# Side-chain changes in a minibinder against a Nudix hydrolase

The target is a Nudix hydrolase domain-containing protein, and the sequence used here may be just one domain of it.

Target sequence: MTAADTDTQADPDPRPRPTTATAAGPDPAGSAGSAGAAAATAPTASALGSPAAANPPGTGAAAADPAYAAYIAGLPRVLAGAATLFRDTGGRVLLVEPNYREGWGLPGGTVESDEGETPRQGARRETAEEIGLDIEPGRLLAVDWARGSGRPPVVAYLYDGGVLTAGELASIRLQEEELLSWRMVAPDDLGGHLPPTTTRRVLAALEALDAGSGPAELEDGHRVG

Starting minibinder, 63 residues: HNARVKAVFKGDKVGVKLYIDDFEDFLEKRIYKRLMRKFKKQKLNNQEDIDKEFEEVLKEVFG

Predicted complex (target, then binder):
């Protein structure tokens, strides 16, 4: 018998959340308090719902129910990416050179969401893996809905990594399986290193940082808010 | 979209270069990591087999 034996009521609280303007108060720190996004369980509880006694007992693989697994596998997909913007005291941006493609990028990678990782956690993990520094990301600078032709969209999260000290720069240790080199690049030179969408994303992030504003909301690197 | 892979063999190690139009960096990295994981499980030593695994990884990523 699963812990879900007491399930099946209506969702836990259907109340409209207060959409009060006070959640969007003038203090960005106050409004940033929260994504608190409860992942709503899909309302397929009735489609799953035979009477509770009919649910297979003790299948620790209830997530492996073939009908439910097929339903989940058929849902549209988005890949989450997380990267960190590190600067030096001159305002140059840390880029890394992958060994598997032309061009440069930020330290970062896909969020391992199927293992419970969040974007912020992914950004920290990727920095430790790629450049050997364990640095807690600062505030979110940009979120970019990056669509391509013929591929799933990527939601790109870009965090502030702050200004690296000379000691931290000297301590960079590249992940040799993936990276050839690193470089500090002035903002005016980013377009010569990064693809156009990534360049726009980084420049928007730098603007948000300089302005002290909330994160830039982007689509393919273009502001939409 | 156009996507291809070029194998780079050095001794008994294999690397790749990806050539993928209009791809996001995160997605290219995911494809690369999946491909290298397959190489650890299988000793792939020619371009044709690497192309085959690359196509499988693309299918896995795109659904």
């Amino acid at each position: 018998m699963t812990a879900a034996d007491t399930d099946t009521q209506a969702d836990p609280d259907p109340r409209p959340r207060p959409t009060t303007a006070t959640a969007a108060g003038p203090d960005p720190a106050g409004s940033a308090g929260s994504a608190g996004a409860a992942a709503a369980t899909a309302p397929t509880a009735s489609a799953l719902g035979s009477p509770a006694a009919a649910n297979p007992p003790g299948t620790g693989a209830a997530a492996a129910d073939p009908a439910y697994a097929a339903y989940i596998a058929g849902l549209p997909r988005v890949l989450a990416g997380a990267a960190t913007l590190f600067r030096d005291t001159g305002g140059r941006v840390l880029l890394v050179e992958p060994n598997y493609r032309e061009g440069w990028g930020l330290p970062g990678g896909t969020v391992e969401s199927d293992e419970g990782e969040t974007p912020r956690q992914g950004a920290r993990r990727e920095t430790a893996e790629e450049i050997g520094l364990d640095i807690e990301p600062g505030r979110l600078l940009a979120v970019d809905w990056a669509r391509g032709s013929g591929r799933p969209p990527v939601v790109a999260y870009l965090y502030d990594g702050g200004v690296l000290t000379a000691g931290e720069l000297a301590s960079i240790r590249l992940q040799e399986e993936e990276l050839l080199s690193w470089r500090m690049v002035a903002p005016d030179d980013l377009g010569g290193h990064l693809p156009p969408t990534t360049t726009r994303r980084v420049l928007a992030a730098l603007e948000a940082l300089d302005a002290g504003s909330g994160p830039a909301e982007l689509e393919d690197g273009h502001r939409v808010g | 979209h156009n996507a291809r892979v070029k194998a780079v063999f050095k001794g008994d190690k294999v690397g790749v270069k990806l050539y993928i139009d209009d791809f996001e960096d995160f997605l290219e990295k995911r494809i690369y990591k999946r491909l290298m994981r397959k190489f650890k499980k299988q000793k792939l030593n020619n371009q044709e087999d690497i192309d085959k695994e690359f196509e499988e990884v693309l299918k896995e990523v795109f659904g």

The site includes a strand surface of small and nonpolar target residues, among them Gly81, Ala82, Ala83, Gly108, Gly109, Val154 and Ala156. Around it lie loops bearing Tyr100, Arg101, Arg151 and Pro152, and an acidic group made up of Glu126, Glu129, Glu130, Glu177 and Glu178.

All complexes described here are computer models, and the binding outcomes are predicted from them rather than measured. Each variant makes one change to the template, meaning the best design so far, and is compared with it.

1. Q: What happens on changing leucine 18 to lysine, in the binder's second strand? A: The change is predicted to be severely damaging. Leu18 shares a backbone hydrogen bond with target Tyr100, whereas the lysine variant cannot be placed reliably on the target. A charged side chain may unsettle the strand that presents this bond. The template keeps leucine.

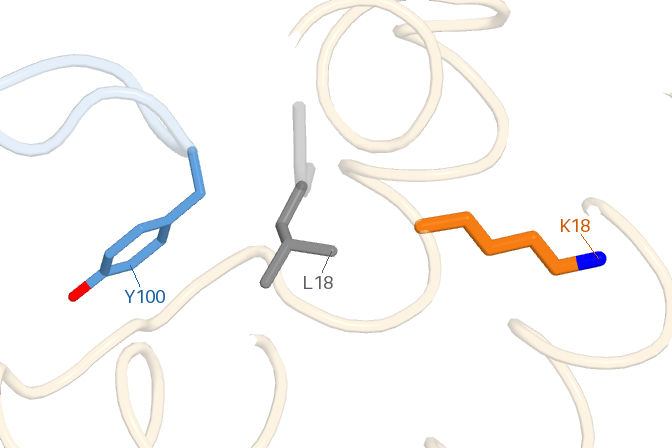
Leucine 18 to lysine beside target Tyr100, with the variant laid onto the template's pose, the old side chain gray, the new one orange and the target blue. In every panel, a dashed line is a polar contact in that particular model; only those that persist from model to model count as bonds in the text.

2. Q: How does tyrosine 32 to phenylalanine, in the binder's first helix, fare? A: It is predicted to be tolerated, without displacing the template. The ring still rests against target Tyr100 and Glu178, but without a hydroxyl it loses the hydrogen bond to the Glu177 backbone. Binder Lys33 gains a salt bridge to target Glu178, which may offset that loss.

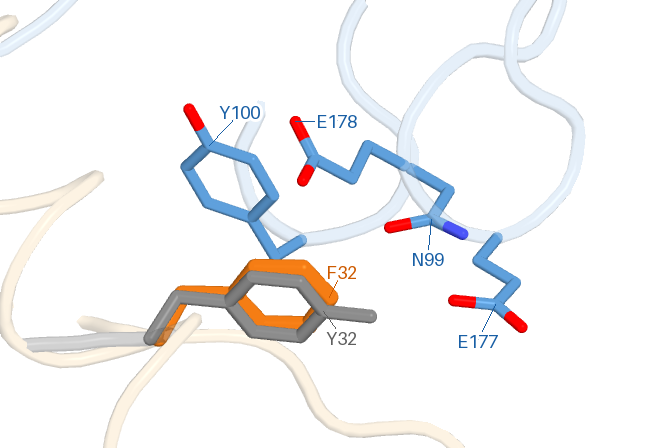
Tyrosine 32 to phenylalanine, with target Asn99, Tyr100, Glu177 and Glu178.

3. Q: What about tyrosine 32 to leucine? A: This is predicted to impair binding, so tyrosine stays. Leucine touches target Tyr100 but loses Glu177 and Glu178. The binder shifts, and its Lys29 gives up a salt bridge to target Glu178. Taken with the phenylalanine variant, this suggests that the broad aromatic ring matters more than its hydroxyl.

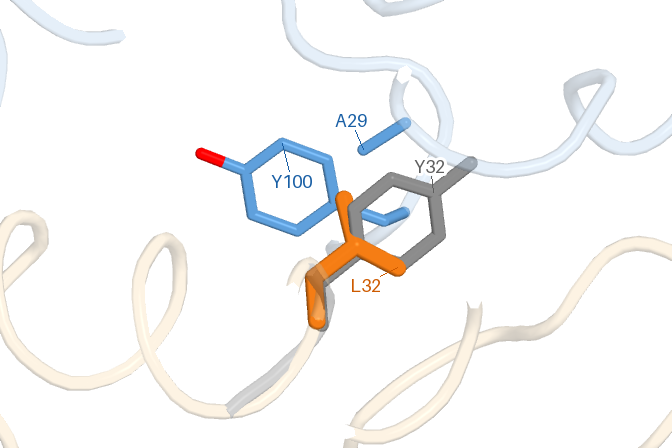
Tyrosine 32 to leucine, with target Ala29 and Tyr100 and the old binder laid onto the new pose.

4. Q: What follows from aspartate 22 to arginine, in the loop before the binder's first helix? A: The change is predicted to be damaging and is not kept. Aspartate lies against target Gly148 and hydrogen bonds to the Ser149 backbone. Arginine still bonds to Ser149 and retains the backbone bond to target Arg151, but leaves Gly148 as the binder moves. A long, positive side chain may sit poorly so near Arg151.

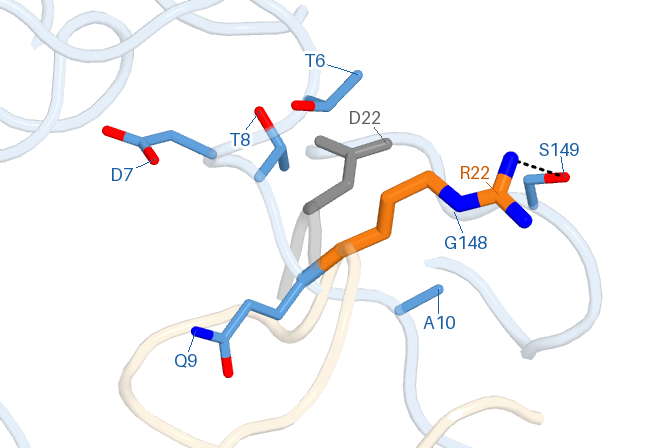
Aspartate 22 to arginine, with target Gly148, Ser149 and Thr6 through Ala10.

5. Q: In the same loop, what does glutamate 24 to aspartate do? A: Predicted binding is about the same, and the template stands. The shorter acid keeps its contact with target Val154 but loses Ala146 and the salt bridge to Arg201. That bridge therefore appears dispensable.

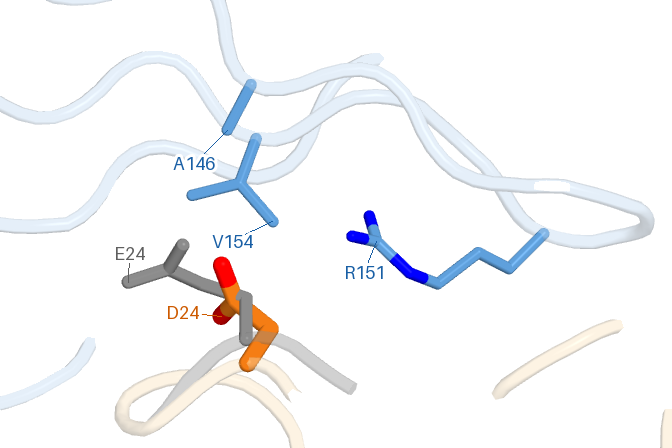
Glutamate 24 to aspartate, with target Ala146, Arg151 and Val154 and the old binder laid onto the new pose.

6. Q: What is the effect of phenylalanine 62 to leucine, in the binder's second helix? A: It is predicted to improve binding, and Leu62 enters the template. Phenylalanine leans on target Arg151 and Pro152, while leucine meets only Pro152. Elsewhere, binder Asp25 gains a hydrogen bond to target Tyr100 and contact with Arg101, and binder Tyr32 bonds to target Asn99. The smaller side chain may let the rest of the interface settle more closely.

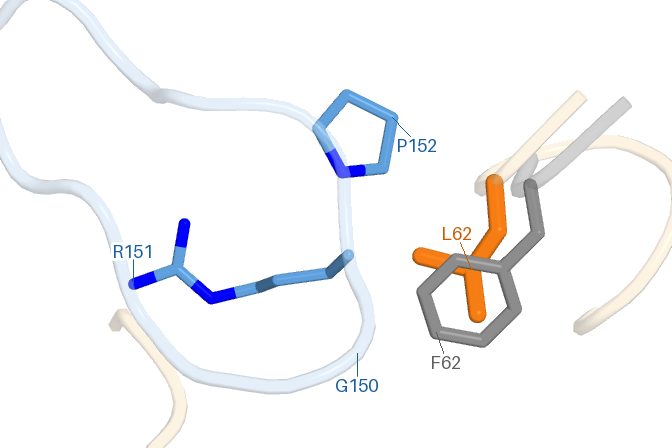
Phenylalanine 62 to leucine, with target Gly150, Arg151 and Pro152.

7. Q: How does tyrosine 19 to phenylalanine, in the binder's second strand, compare? A: The prediction is neutral, and tyrosine remains. Tyr19 only grazes target Glu102, and phenylalanine makes no lasting contact, so the hydroxyl seems to contribute little.

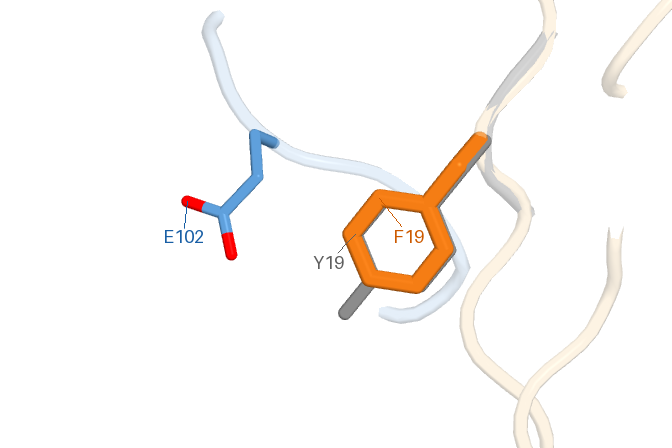
Tyrosine 19 to phenylalanine, with target Glu102.

8. Q: What comes of phenylalanine 26 to glutamine, in the binder's first helix? A: Binding is predicted to be impaired, so Phe26 stays. Its ring covers target Gly81, Ala82, Ala83, Gly109, Val154 and Ala156. Glutamine touches only the glycines at 81, 108 and 109, and hydrogen bonds to the Gly109 backbone. That bond probably cannot repay the loss of nonpolar packing.

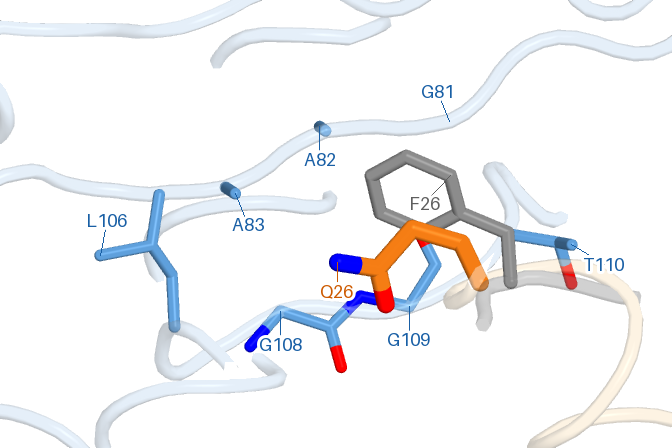
Phenylalanine 26 to glutamine, with target Gly81, Ala82, Ala83, Leu106, Gly108, Gly109 and Thr110.

9. Q: What about phenylalanine 23 to tyrosine, in the binder's loop? A: This is predicted to be tolerated, leaving the template as it is. Either ring lies against target Arg151, and the hydroxyl finds no partner on the target. Salt bridges rearrange around binder Lys29 and Lys33 with no apparent net effect.

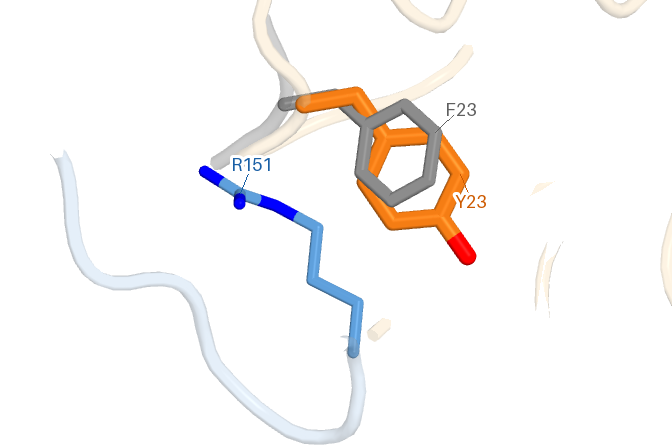
Phenylalanine 23 to tyrosine, with target Arg151.

10. Q: Back in the second strand, how does leucine 18 to glycine fare? A: It is predicted to impair binding greatly and is dropped. The backbone hydrogen bond to target Tyr100 disappears, leaving only faint contact with Tyr100 and Arg101. Glycine and lysine both have the backbone atoms for that bond, so leucine's hydrophobic side chain probably helps hold the strand in place.

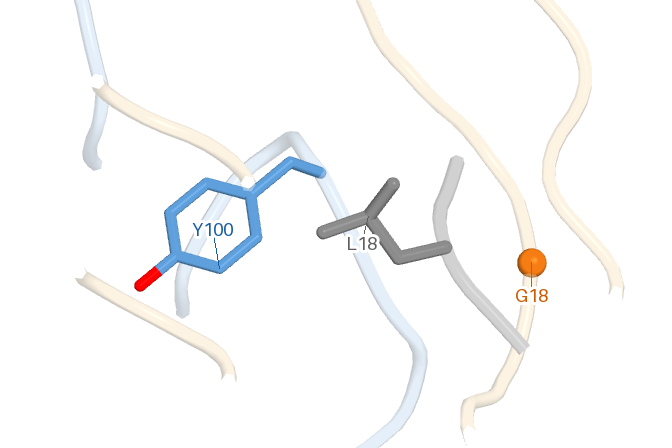
Leucine 18 to glycine, with target Tyr100.

11. Q: What does lysine 33 to arginine do in the binder's first helix? A: The change is predicted to be advantageous and is carried forward. Lysine scarcely reaches target Glu178, whereas arginine rests against it and forms salt bridges with Glu126, Glu130 and Glu178. Its broad guanidinium group can engage several carboxylates at once. This apparently outweighs both the nearby positive charge of target Arg125 and the loss of binder Lys29's bridges to Glu126 and Glu178.

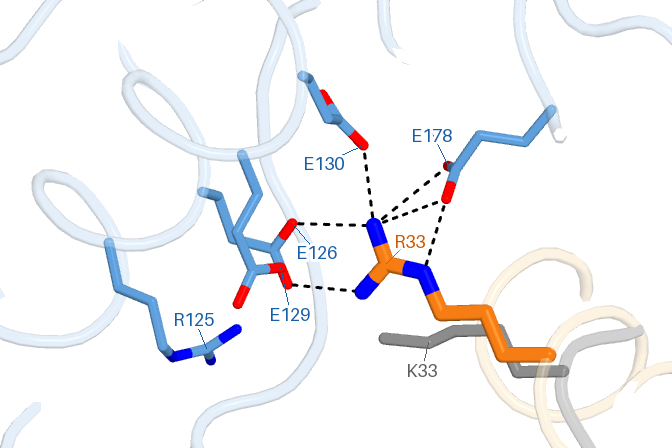
Lysine 33 to arginine, with target Arg125, Glu126, Glu129, Glu130 and Glu178.

12. Q: And arginine 30 to lysine, in the same helix? A: Little difference in binding is predicted, and Arg30 stays. Lysine keeps contact with target Thr110 but exchanges the hydrogen bond to it for a salt bridge to Glu112, seemingly an even trade.

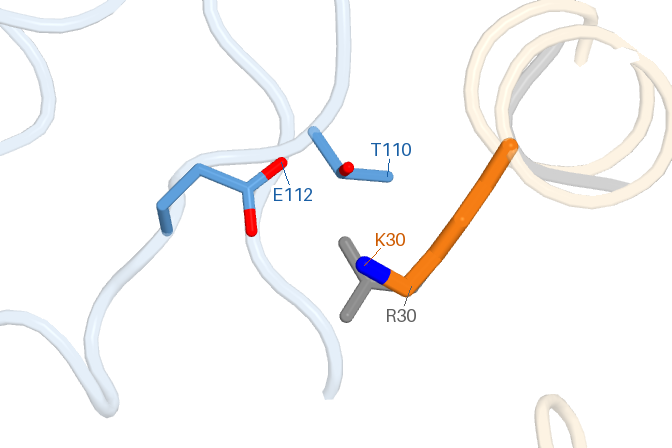
Arginine 30 to lysine, with target Thr110 and Glu112.

13. Q: What happens with phenylalanine 23 to isoleucine, in the binder's loop? A: Binding is predicted to improve, and this variant becomes the template. Isoleucine touches target Arg151 as both aromatic residues do, so the gain may arise among its neighbours. Binder Asp21 adds a backbone hydrogen bond to Arg151, and binder Asp25 bonds to target Thr198. Meanwhile, binder Asp22 releases target Gly148 and Ser149, and binder Leu27 leaves Arg151. The branched side chain may favor a better-fitting loop shape.

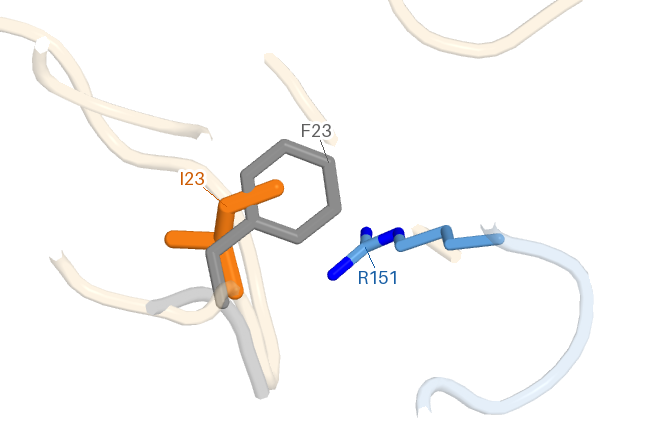
Phenylalanine 23 to isoleucine, with target Arg151.

14. Q: How does arginine 30 to glutamate, in the first helix, compare? A: The charge reversal is predicted to be tolerated, though it is not adopted. Glutamate still hydrogen bonds to target Thr110 without packing against it, and binder Asp22 loses its backbone bond to target Arg151. Since arginine, lysine and glutamate all fare alike, charge seems unimportant here.

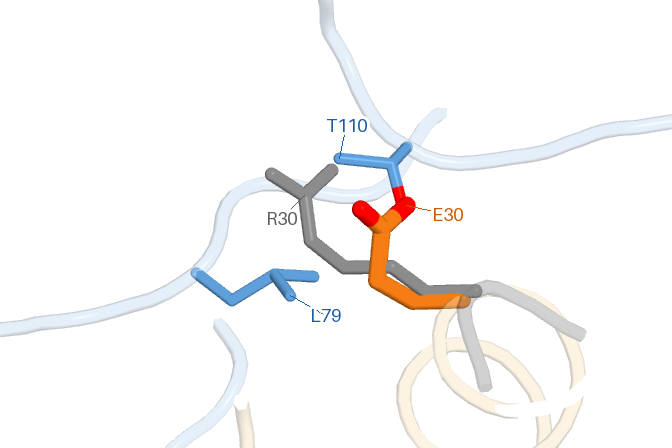
Arginine 30 to glutamate, with target Leu79 and Thr110.

15. Q: What is the effect of phenylalanine 39 to isoleucine, further along that helix? A: It is predicted to be advantageous, and Ile39 joins the template. Neither residue makes a lasting contact with the target, so the contacts do not explain the result.

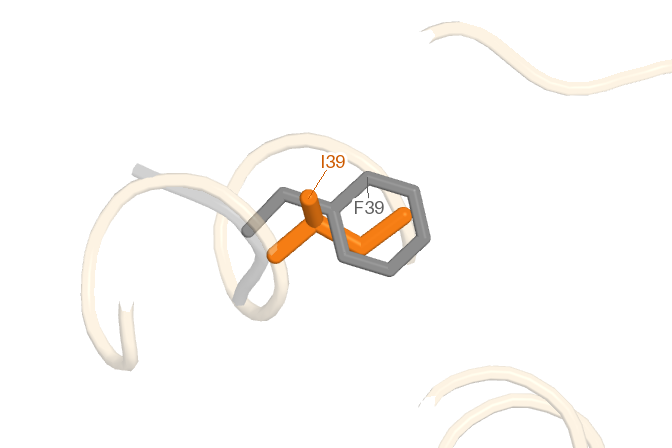
Phenylalanine 39 to isoleucine, with no target residue near enough to be drawn.

The best design overall combines phenylalanine 62 to leucine, lysine 33 to arginine, phenylalanine 23 to isoleucine and phenylalanine 39 to isoleucine. It is predicted to bind far better than the start, and its interface is modelled with confidence.

Final sequence: HNARVKAVFKGDKVGVKLYIDDIEDFLEKRIYRRLMRKIKKQKLNNQEDIDKEFEEVLKEVLG

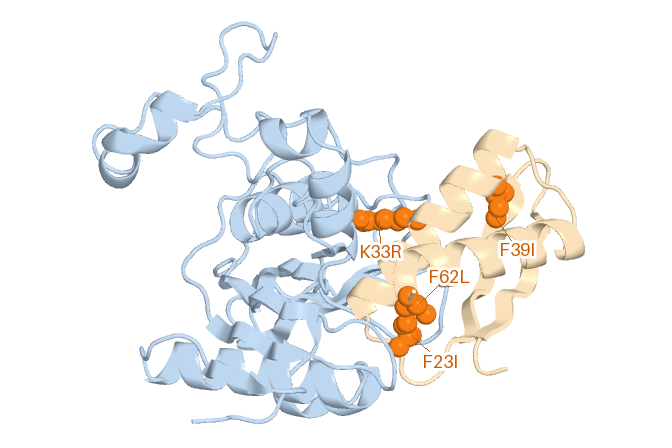
The whole final complex, with the target pale blue, the binder pale orange and the side chains that differ from the start as orange spheres.

For this target, the predictions favor a binder with leucine at 18, where the backbone pairs with target Tyr100, and phenylalanine at 26 to cover the glycine- and alanine-rich strand surface. They also favor an aromatic ring at 32 against target Tyr100 and Glu178, and arginine at 33 facing the glutamate cluster. Aliphatic side chains are preferred to phenylalanine elsewhere in the binder: isoleucine at 23 and 39, and leucine at 62. Positions 19, 24 and 30 accept the alternatives tried. The choices to avoid are lysine or glycine at 18, arginine at 22, glutamine at 26 and leucine at 32.